# Side-chain swaps in a minibinder against a Klebsiella CHAP domain protein

The surface covered by the binder consisted mostly of loops, with a few strand residues, on a CHAP domain-containing protein from Klebsiella. It was largely polar, offering backbone groups, amides and charged side chains alongside a few nonpolar ones. The binder was an 85-residue minibinder with three helices. All structures and effects on binding described here were computed by a structure prediction model, not measured in a laboratory.

Target sequence: MPNGYDLIDAARSQLNVKEEPLNSNSGPMVNTYLDYVGSPSGSPWCMAFVYWCSCQADIPGLPKTASVAKFYQESLALGKIISISDIAVGDIVLRVDYPVQANGQKPGDHAGIYTGTVDGVPQYISGNTISGKDSKNDGTSSYVDEHEMKHFNYAARFW

Starting binder: VKTPLEKLREAHKQLQRLRKEAERKPSPEVKKALDELEDAFEFAAGAVSIAGPNPTPEQAAYINRLVENFEEAYKALARALGLIR

A model of the two together, with the target as the first chain:
């Protein structure tokens, strides 16, 4: 039976996949993720990446969408949403309509896969992200990366 | 006048410089200020990624505000490190 580690394995096979051209929301693998949810090249692609990973892991039942908000609403209707405080390794983690921060910023919607902790610090893997901690990139184009998980308010479990 | 991508590239370089300084002078104040700087960068980077290569004027204005927030977080970390007043 597929489990959350199968989802992580699919995601980790894609580490460092990046946009081509840079900053285009496009590229051979990025377009593949988007095709899996029926979204055009150039669309934001973090949720498409998660959906693609679920297909590789043979985990059925995920809402087929590039929209994190739609994914959340449909997953809620299916009874698949769990509290972020109850996550397990391999859960899908969601940032949806995240509260405005003290500095007036509202973090954008995002989705990824929880991979556990490193020295007590929660980690996740996602596409369409740029990490400030990672020097692999000049800061201009997103890629598939695994880094510290911050500012997430929901999770979903389909396995 | 710098594009959103040029601003983000400069912000990334600034972050890498101060992270190295923060690693040499760890403290709870420095860690908190570094966390806030990393958040500000990632919010700006997220907005640039969503907008793609052709941001609308509204998207560009929002990215500019996020870069301004990054610049304030940069100063806070620099102050925590004793590099500026």
């Amino acid at each position: 039976m597929p489990n959350g580690y199968d989802l992580i394995d699919a995601a980790r096979s894609q580490l460092n996949v990046k946009e081509e051209p840079l900053n285009s929301n496009s590229g051979p693998m990025v377009n593949t993720y988007l095709d899996y949810v029926g979204s055009p090249s150039g669309s934001p692609w973090c949720m498409a990446f998660v959906y693609w990973c679920s297909c590789q892991a043979d985990i059925p039942g995920l809402p087929k969408t590039a929209s994190v908000a739609k994914f959340y609403q449909e997953s809620l209707a299916l009874g698949k949403i769990i509290s972020i405080s109850d996550i397990a390794v391999g859960d899908i983690v969601l940032r949806v309509d995240y509260p405005v921060q003290a500095n007036g910023q509202k973090p954008g919607d995002h989705a990824g896969i929880y991979t556990g902790t490193v020295d007590g610090v929660p980690q996740y893997i996602s596409g369409n992200t740029i990490s400030g901690k990672d020097s692999k990139n000049d800061g201009t184009s997103s890629y598939v990366d695994e880094h510290e998980m911050k500012h997430f308010n929901y999770a979903a479990r389909f396995w | 006048v710098k594009t959103p991508l040029e601003k983000l590239r400069e912000a990334h370089k600034q972050l890498q410089r101060l992270r190295k300084e923060a690693e040499r002078k760890p403290s709870p104040e420095v860690k908190k200020a570094l966390d806030e700087l990393e958040d500000a960068f990632e919010f700006a980077a997220g907005a640039v990624s969503i907008a793609g290569p052709n941001p609308t004027p509204e998207q560009a204005a929002y990215i500019n505000r996020l870069v301004e927030n990054f610049e304030e977080a940069y100063k806070a970390l620099a102050r925590a490190l004793g590099l500026i007043r």

Each mutant was made from the current lead, initially the starting binder, and compared with it. Residues belong to the binder unless marked as the target's.

## Mutant 1

Leu15→Phe, Asp39→Gln and Pro53→Arg were together predicted to be deleterious. Gln39, on helix 2, hydrogen-bonded to target His151 but lost the salt bridge to target Lys150, which Glu38 and Glu42 took up. Loop residue Arg53 reached target Pro21, Leu22 and Asn23, while Phe15 lay against target Gly132 as leucine had. The new contacts apparently did not compensate for losses, including two hydrogen bonds to that glycine.

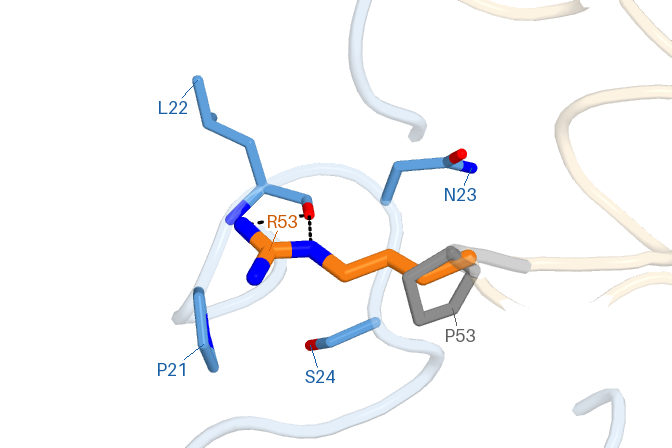
Pro53→Arg near target Pro21 to Ser24, with the old side chain gray, the new one orange and target residues blue. Here and below, any dashes link polar atoms that lie close in one sampled model; the text follows the consensus of the predictions, so the two can differ.

## Mutant 2

Predicted affinity decreased sharply with Leu5→Ile, Glu42→Gln and Phe43→Asp, and the binder could not be placed reliably. Phe43, on helix 2, had rested against target Gln101, Gln105, Pro107 and His151. A short, charged aspartate probably suited that surface poorly, although the other swaps may have contributed.

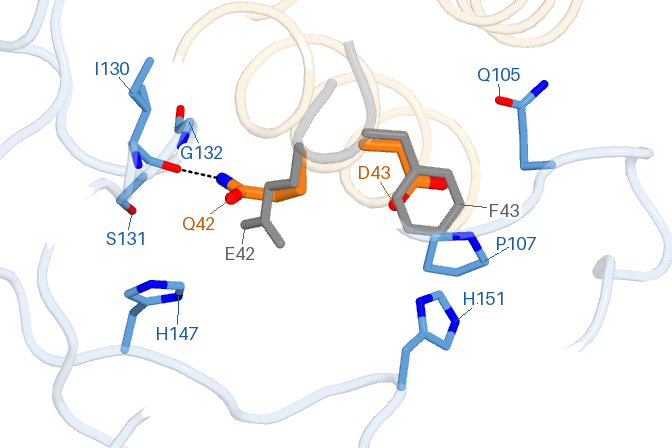
Phe43→Asp and Glu42→Gln with target Gln105, Pro107, Gly132 and His151.

## Mutant 3

Gly46→Gln with Asn69→Leu was expected to enhance affinity, and this mutant became the current lead. Where glycine had made no lasting contact, Gln46 reached from helix 2 to hydrogen-bond with the backbone of target Gly108 and Asp109. Leu69 simply kept the packing on target Gln105, making the new amide the likelier source of the gain.

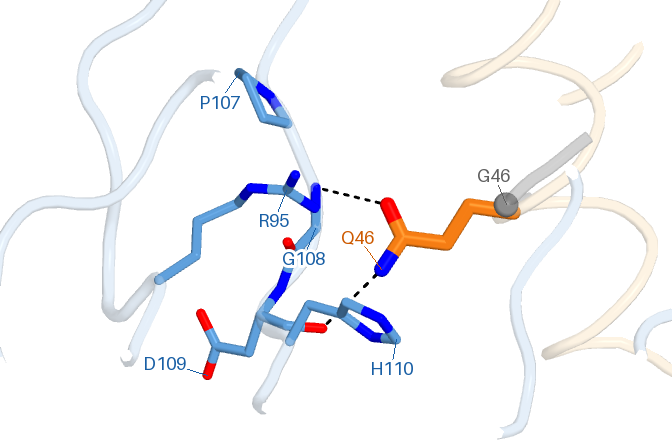
Gly46→Gln beside target Gly108 and Asp109.

## Mutant 4

The combination of Leu15→Asp, Phe41→Ile and Gly52→Thr was expected to reduce affinity. Ile41 lost the ring's packing on target Ile130 and Gly132, and Asp15 only grazed the latter. This loss of nonpolar cover probably outweighed the new contact between Thr52 and target Ser24.

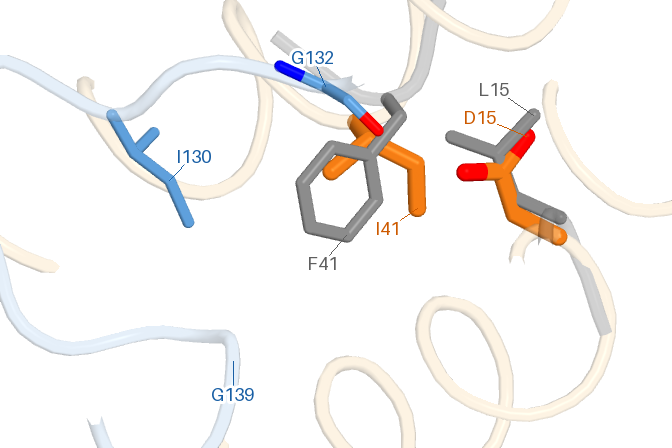
Phe41→Ile and Leu15→Asp with target Ile130, Gly132 and Gly139.

## Mutant 5

Glu38→Gln plus Ala45→Phe was predicted to be neutral, and neither swap was kept. Alanine had touched target Ile130, whereas Phe45 also covered target Thr129 and Gly139 to Ser142. Gln38 gave up the salt bridge to target Lys133, so the two helix 2 changes may have cancelled out.

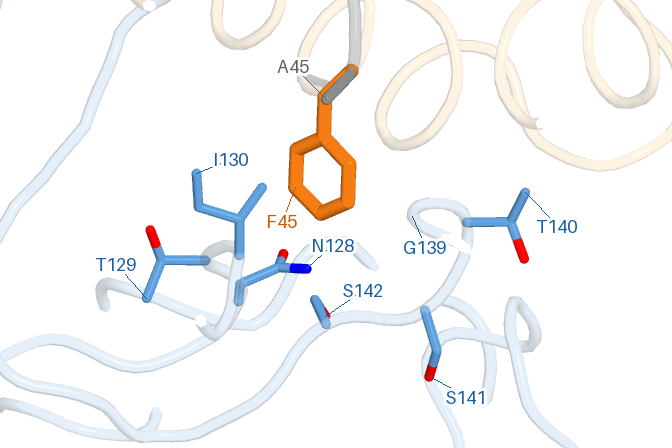
Ala45→Phe among target Thr129, Ile130 and Gly139 to Ser142.

## Mutant 6

With Ile50→Asn, Leu66→Tyr and Leu69→Asn, predicted affinity increased, and all three swaps were carried forward. Both helix 3 leucines had packed against target Gln105. Tyr66 now hydrogen-bonded to the backbone of target Lys106, and the restored Asn69 to that of target Gly104, suggesting that this loop rewarded polar partners. Asn50 only brushed target Pro44.

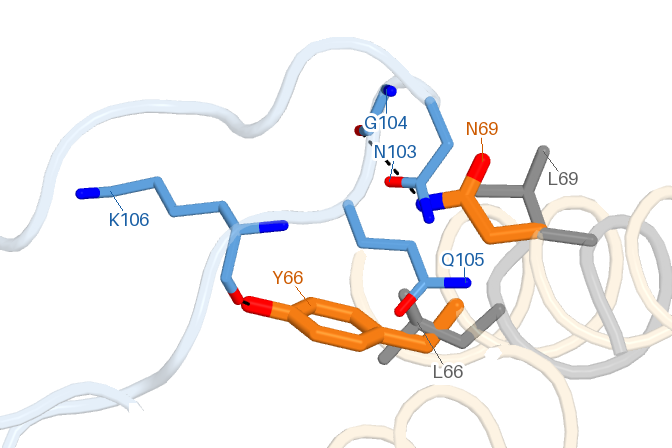
Leu69→Asn and Leu66→Tyr along target Asn103 to Lys106.

## Mutant 7

Arg9→Gln and Phe43→His were predicted to be strongly deleterious as a pair. On helix 1, uncharged Gln9 lost the salt bridge to target Asp138. His43 hydrogen-bonded to target His151 but no longer lay against target Gln105. Either the missing charge or the more polar ring could have been responsible.

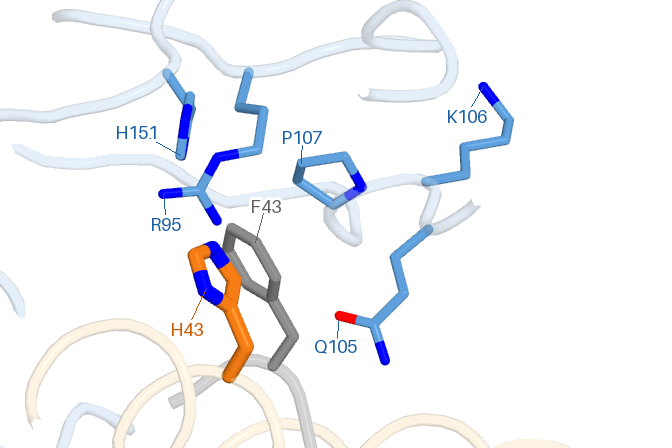
Phe43→His with target Gln105, Pro107 and His151.

## Mutant 8

A large decrease in predicted affinity followed Phe41→Trp and Pro53→Glu. Trp41 kept the contact with target Gly139 and added target Ile130 and Gly132, while Glu53 skimmed the target loop around Leu22. Leu5, His12 and Gln46 lost some packing, but the contacts did not clearly explain so large a drop.

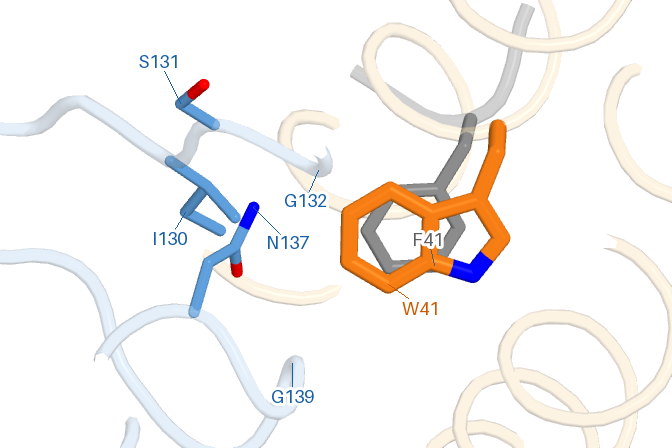
Phe41→Trp near target Ile130, Gly132 and Gly139.

## Mutant 9

Arg9→Lys with Tyr62→Arg was predicted to be beneficial, and both swaps entered the current lead. Lys9 kept the salt bridge to target Asp138 and packed against that residue instead of target Thr140. Phe41 and Glu42 also settled onto target Ile130. Position 62 had no stable target contact before or after, although an indirect contribution remained possible.

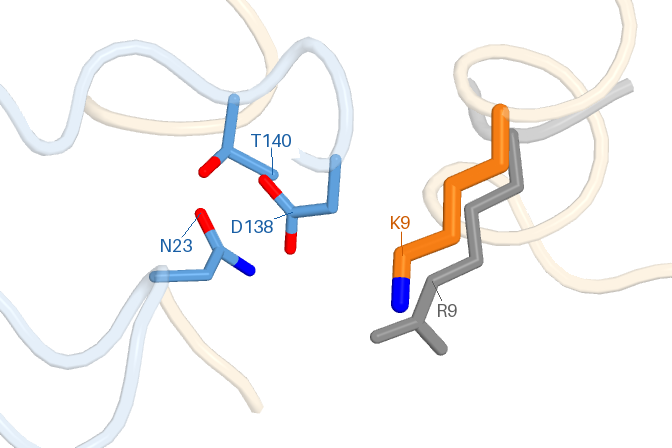
Arg9→Lys beside target Asp138 and Thr140.

## Mutant 10

Lys9→Gly, Asp39→Ile and Tyr66→Phe were expected to reduce affinity greatly, and no dependable binding arrangement emerged. The swaps removed the charges that paired with target Asp138 and Lys150, along with the hydroxyl that presumably bonded to the backbone of target Lys106. Their separate costs could not be resolved.

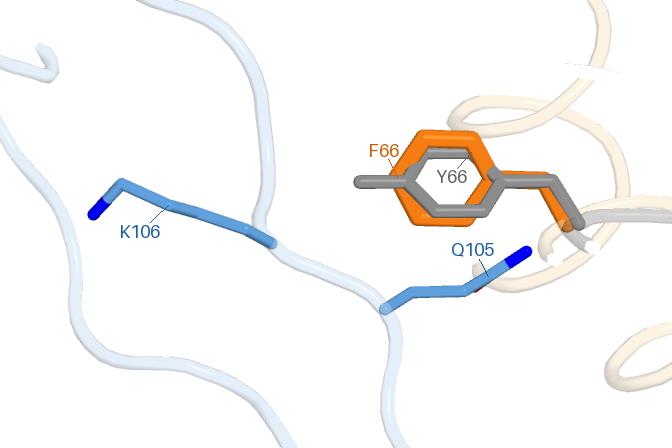
Tyr66→Phe, laid onto the earlier design's pose, with target Gln105 and Lys106.

## Mutant 11

For Leu5→Val with Ala45→Val, predicted affinity decreased steeply. Position 5 stayed marginal to the interface. Val45 pressed against target Ile130, Thr140 and Ser141 but lacked alanine's backbone hydrogen bond to the serine, and Lys9 lost its salt bridge. Bulk alone seemed an unlikely cause, since phenylalanine had been accommodated at position 45, but valine's branching near the backbone may have mattered.

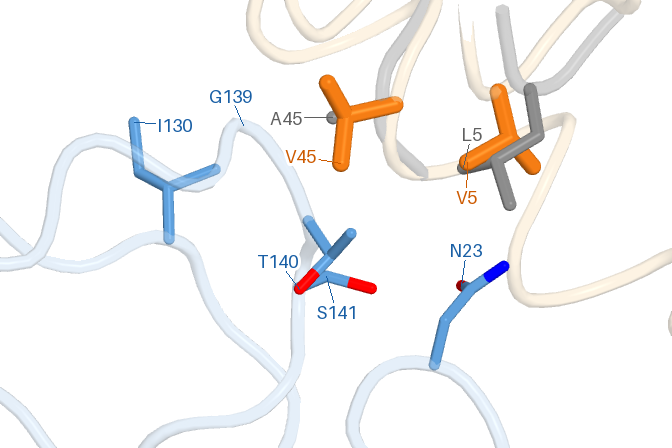
Ala45→Val and Leu5→Val with target Asn23, Ile130, Thr140 and Ser141.

## Mutant 12

Phe43→Val and Ala44→Ser left predicted affinity essentially unchanged, so the current lead stood. In a shifted pose, Val43 still met target Gln105 and Pro107 but not His151, and Ser44 hydrogen-bonded to target Gln105. A smaller nonpolar side chain thus seemed adequate at position 43, at least beside serine.

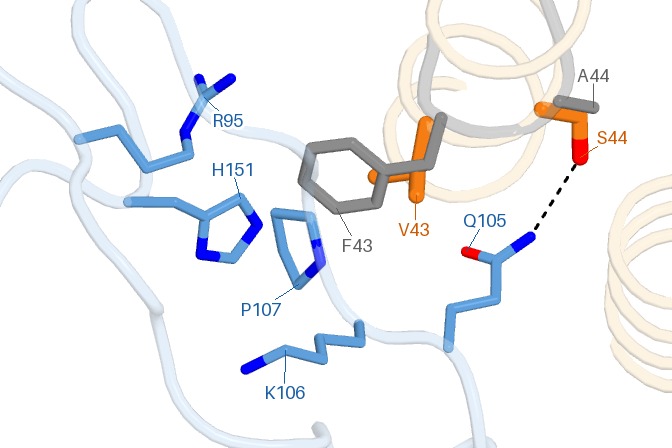
Phe43→Val and Ala44→Ser near target Gln105, Pro107 and His151.

## Mutant 13

The reversions Lys9→Arg, Asn50→Ile and Tyr66→Leu were predicted to be highly deleterious. Arg9 retained the salt bridge and Ile50 leaned on target Pro44, but Leu66 lost the hydrogen bonds to target Gln105 and Lys106. The binder also moved, taking Phe41 and Glu42 off target Ile130. Both losses plausibly contributed.

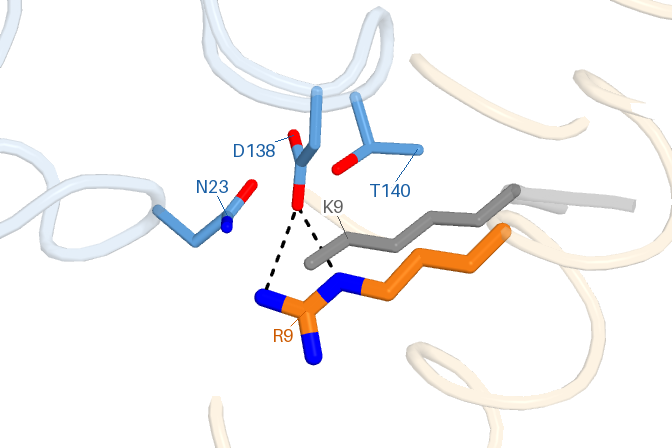
Lys9→Arg with target Asp138 and Thr140.

## Mutant 14

Predicted affinity decreased markedly with Pro4→Asn, Lys9→Arg and Ser49→Ala. Lacking a hydroxyl, Ala49 on helix 2 lost the side-chain hydrogen bonds to target Asn25 and Asn128, keeping only its backbone bond. The pose shifted, and Arg9 did not pair with target Asp138. As position 4 stayed out of contact, these polar losses were the likelier cause.

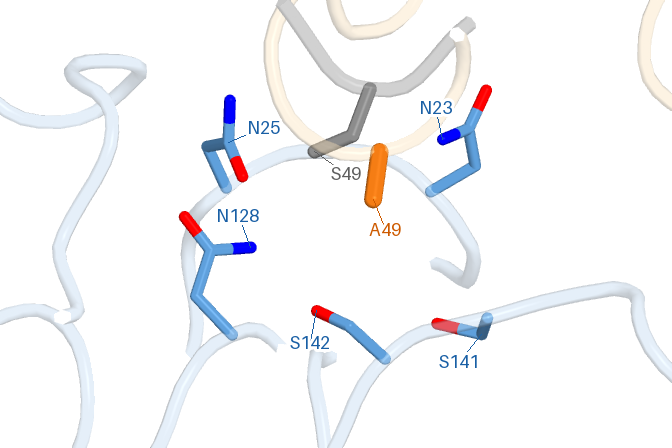
Ser49→Ala beside target Asn25 and Asn128.

## Mutant 15

Lys9→Arg together with Phe43→Gln was expected to reduce affinity substantially. Arg9 still paired with target Asp138, but Gln43 held only target Pro107, and Asp39 lost its salt bridge. This again suggested that position 43 preferred a nonpolar side chain, although no mutant tested it alone.

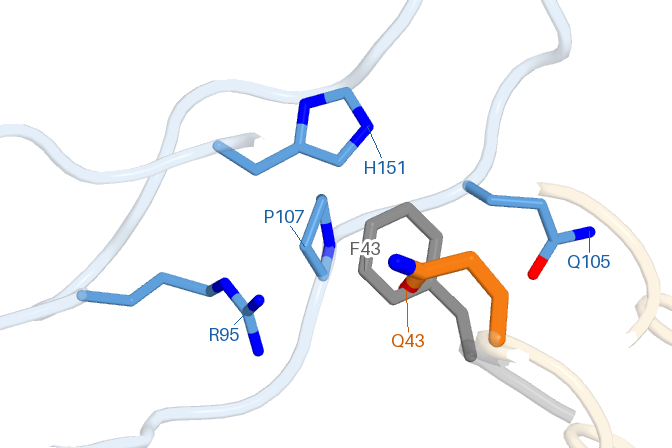
Phe43→Gln with target Gln105, Pro107 and His151.

## Mutant 16

Combining Phe41→Leu and Ser49→Lys was predicted to be strongly deleterious. Leu41 lost the packing on target Ile130 and Gly139. Lys49 gained a salt bridge to target Glu19 but lost the bond to target Asn128, and Ala45 and Gln46 also lost hydrogen bonds. The long lysine may have fitted poorly where serine had sat.

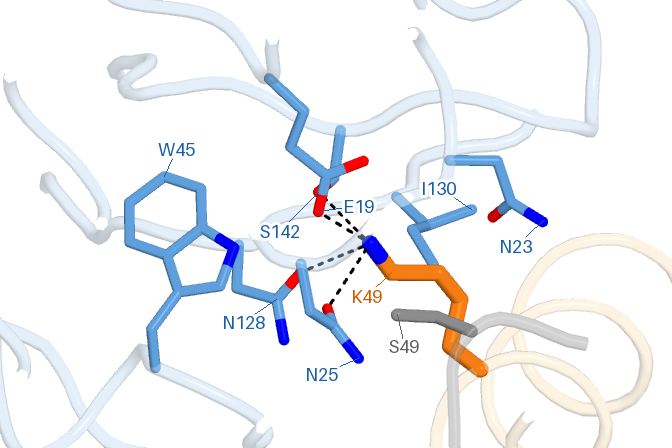
Ser49→Lys among target Glu19, Asn25, Asn128 and Ser142.

## Mutant 17

Phe43→Leu, Ser49→Tyr and Tyr66→Trp brought a large decrease in predicted affinity and left the binder's placement uncertain. Tyr49 may have crowded serine's site at target Asn25 and Asn128, and Trp66 lacked the hydroxyl suited to the backbone of target Lys106. Leucine's own effect was unknown.

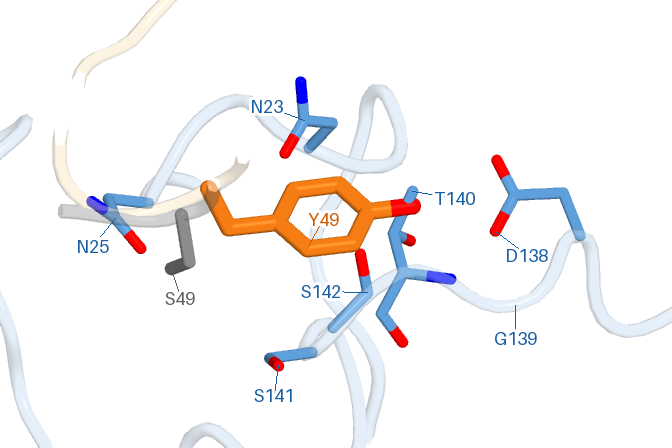
Ser49→Tyr, laid onto the earlier design's pose, near target Asn23, Asn25 and Ser141.

## Mutant 18

His12→Gly with Ala44→Ser was expected to reduce affinity. His12, on helix 1, had lain along target Asn137 to Gly139 and hydrogen-bonded to that loop's backbone. Glycine scarcely reached the loop, and the Lys9 salt bridge disappeared. Ser44 bonded to target Gln105 as in the neutral mutant 12, pointing to histidine's removal as the probable cause.

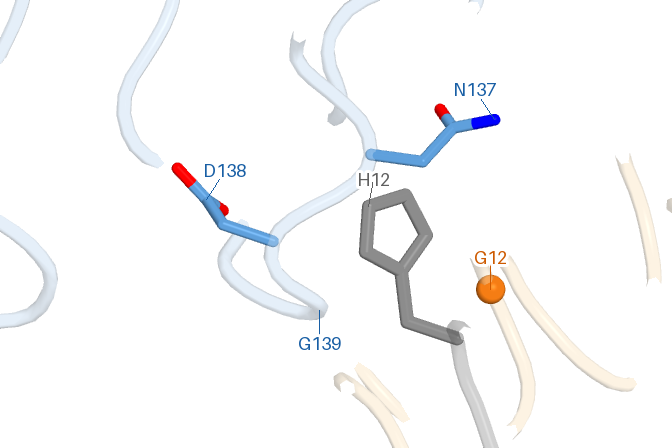
His12→Gly beside target Asn137, Asp138 and Gly139.

## The final design and the target's preferences

Mutant 9 was the best design overall, with predicted affinity far above the start and a confidently modelled interface. It carried Arg9→Lys, Gly46→Gln, Ile50→Asn, Tyr62→Arg and Leu66→Tyr.

Final binder: VKTPLEKLKEAHKQLQRLRKEAERKPSPEVKKALDELEDAFEFAAQAVSNAGPNPTPEQAARINRYVENFEEAYKALARALGLIR

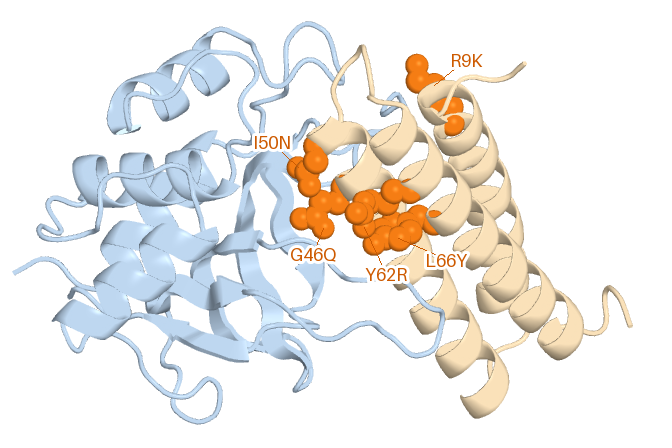
The final complex, with the target pale blue, the binder pale orange and side chains that differ from the start as orange spheres.

Because swaps always came in groups, preferences at single positions remained inferences. The predictions favored side chains that hydrogen-bonded to the target's loop backbone: His12 to target Gly139, Gln46 to target Gly108 and Asp109, Tyr66 to target Lys106, and Asn69 to target Asn103. They also favored a small hydroxyl at position 49, lysine at 9 opposite target Asp138, and aspartate at 39 opposite target Lys150. Nonpolar packing came from Phe41 on target Ile130 and from Phe43, or possibly valine, on target Pro107.

The predictions argued against polar residues at 43, smaller or larger replacements for Phe41, valine at 45, bulky residues at 49, and removing the histidine at 12, the charges at 9 and 39 or the hydroxyls at 49 and 66.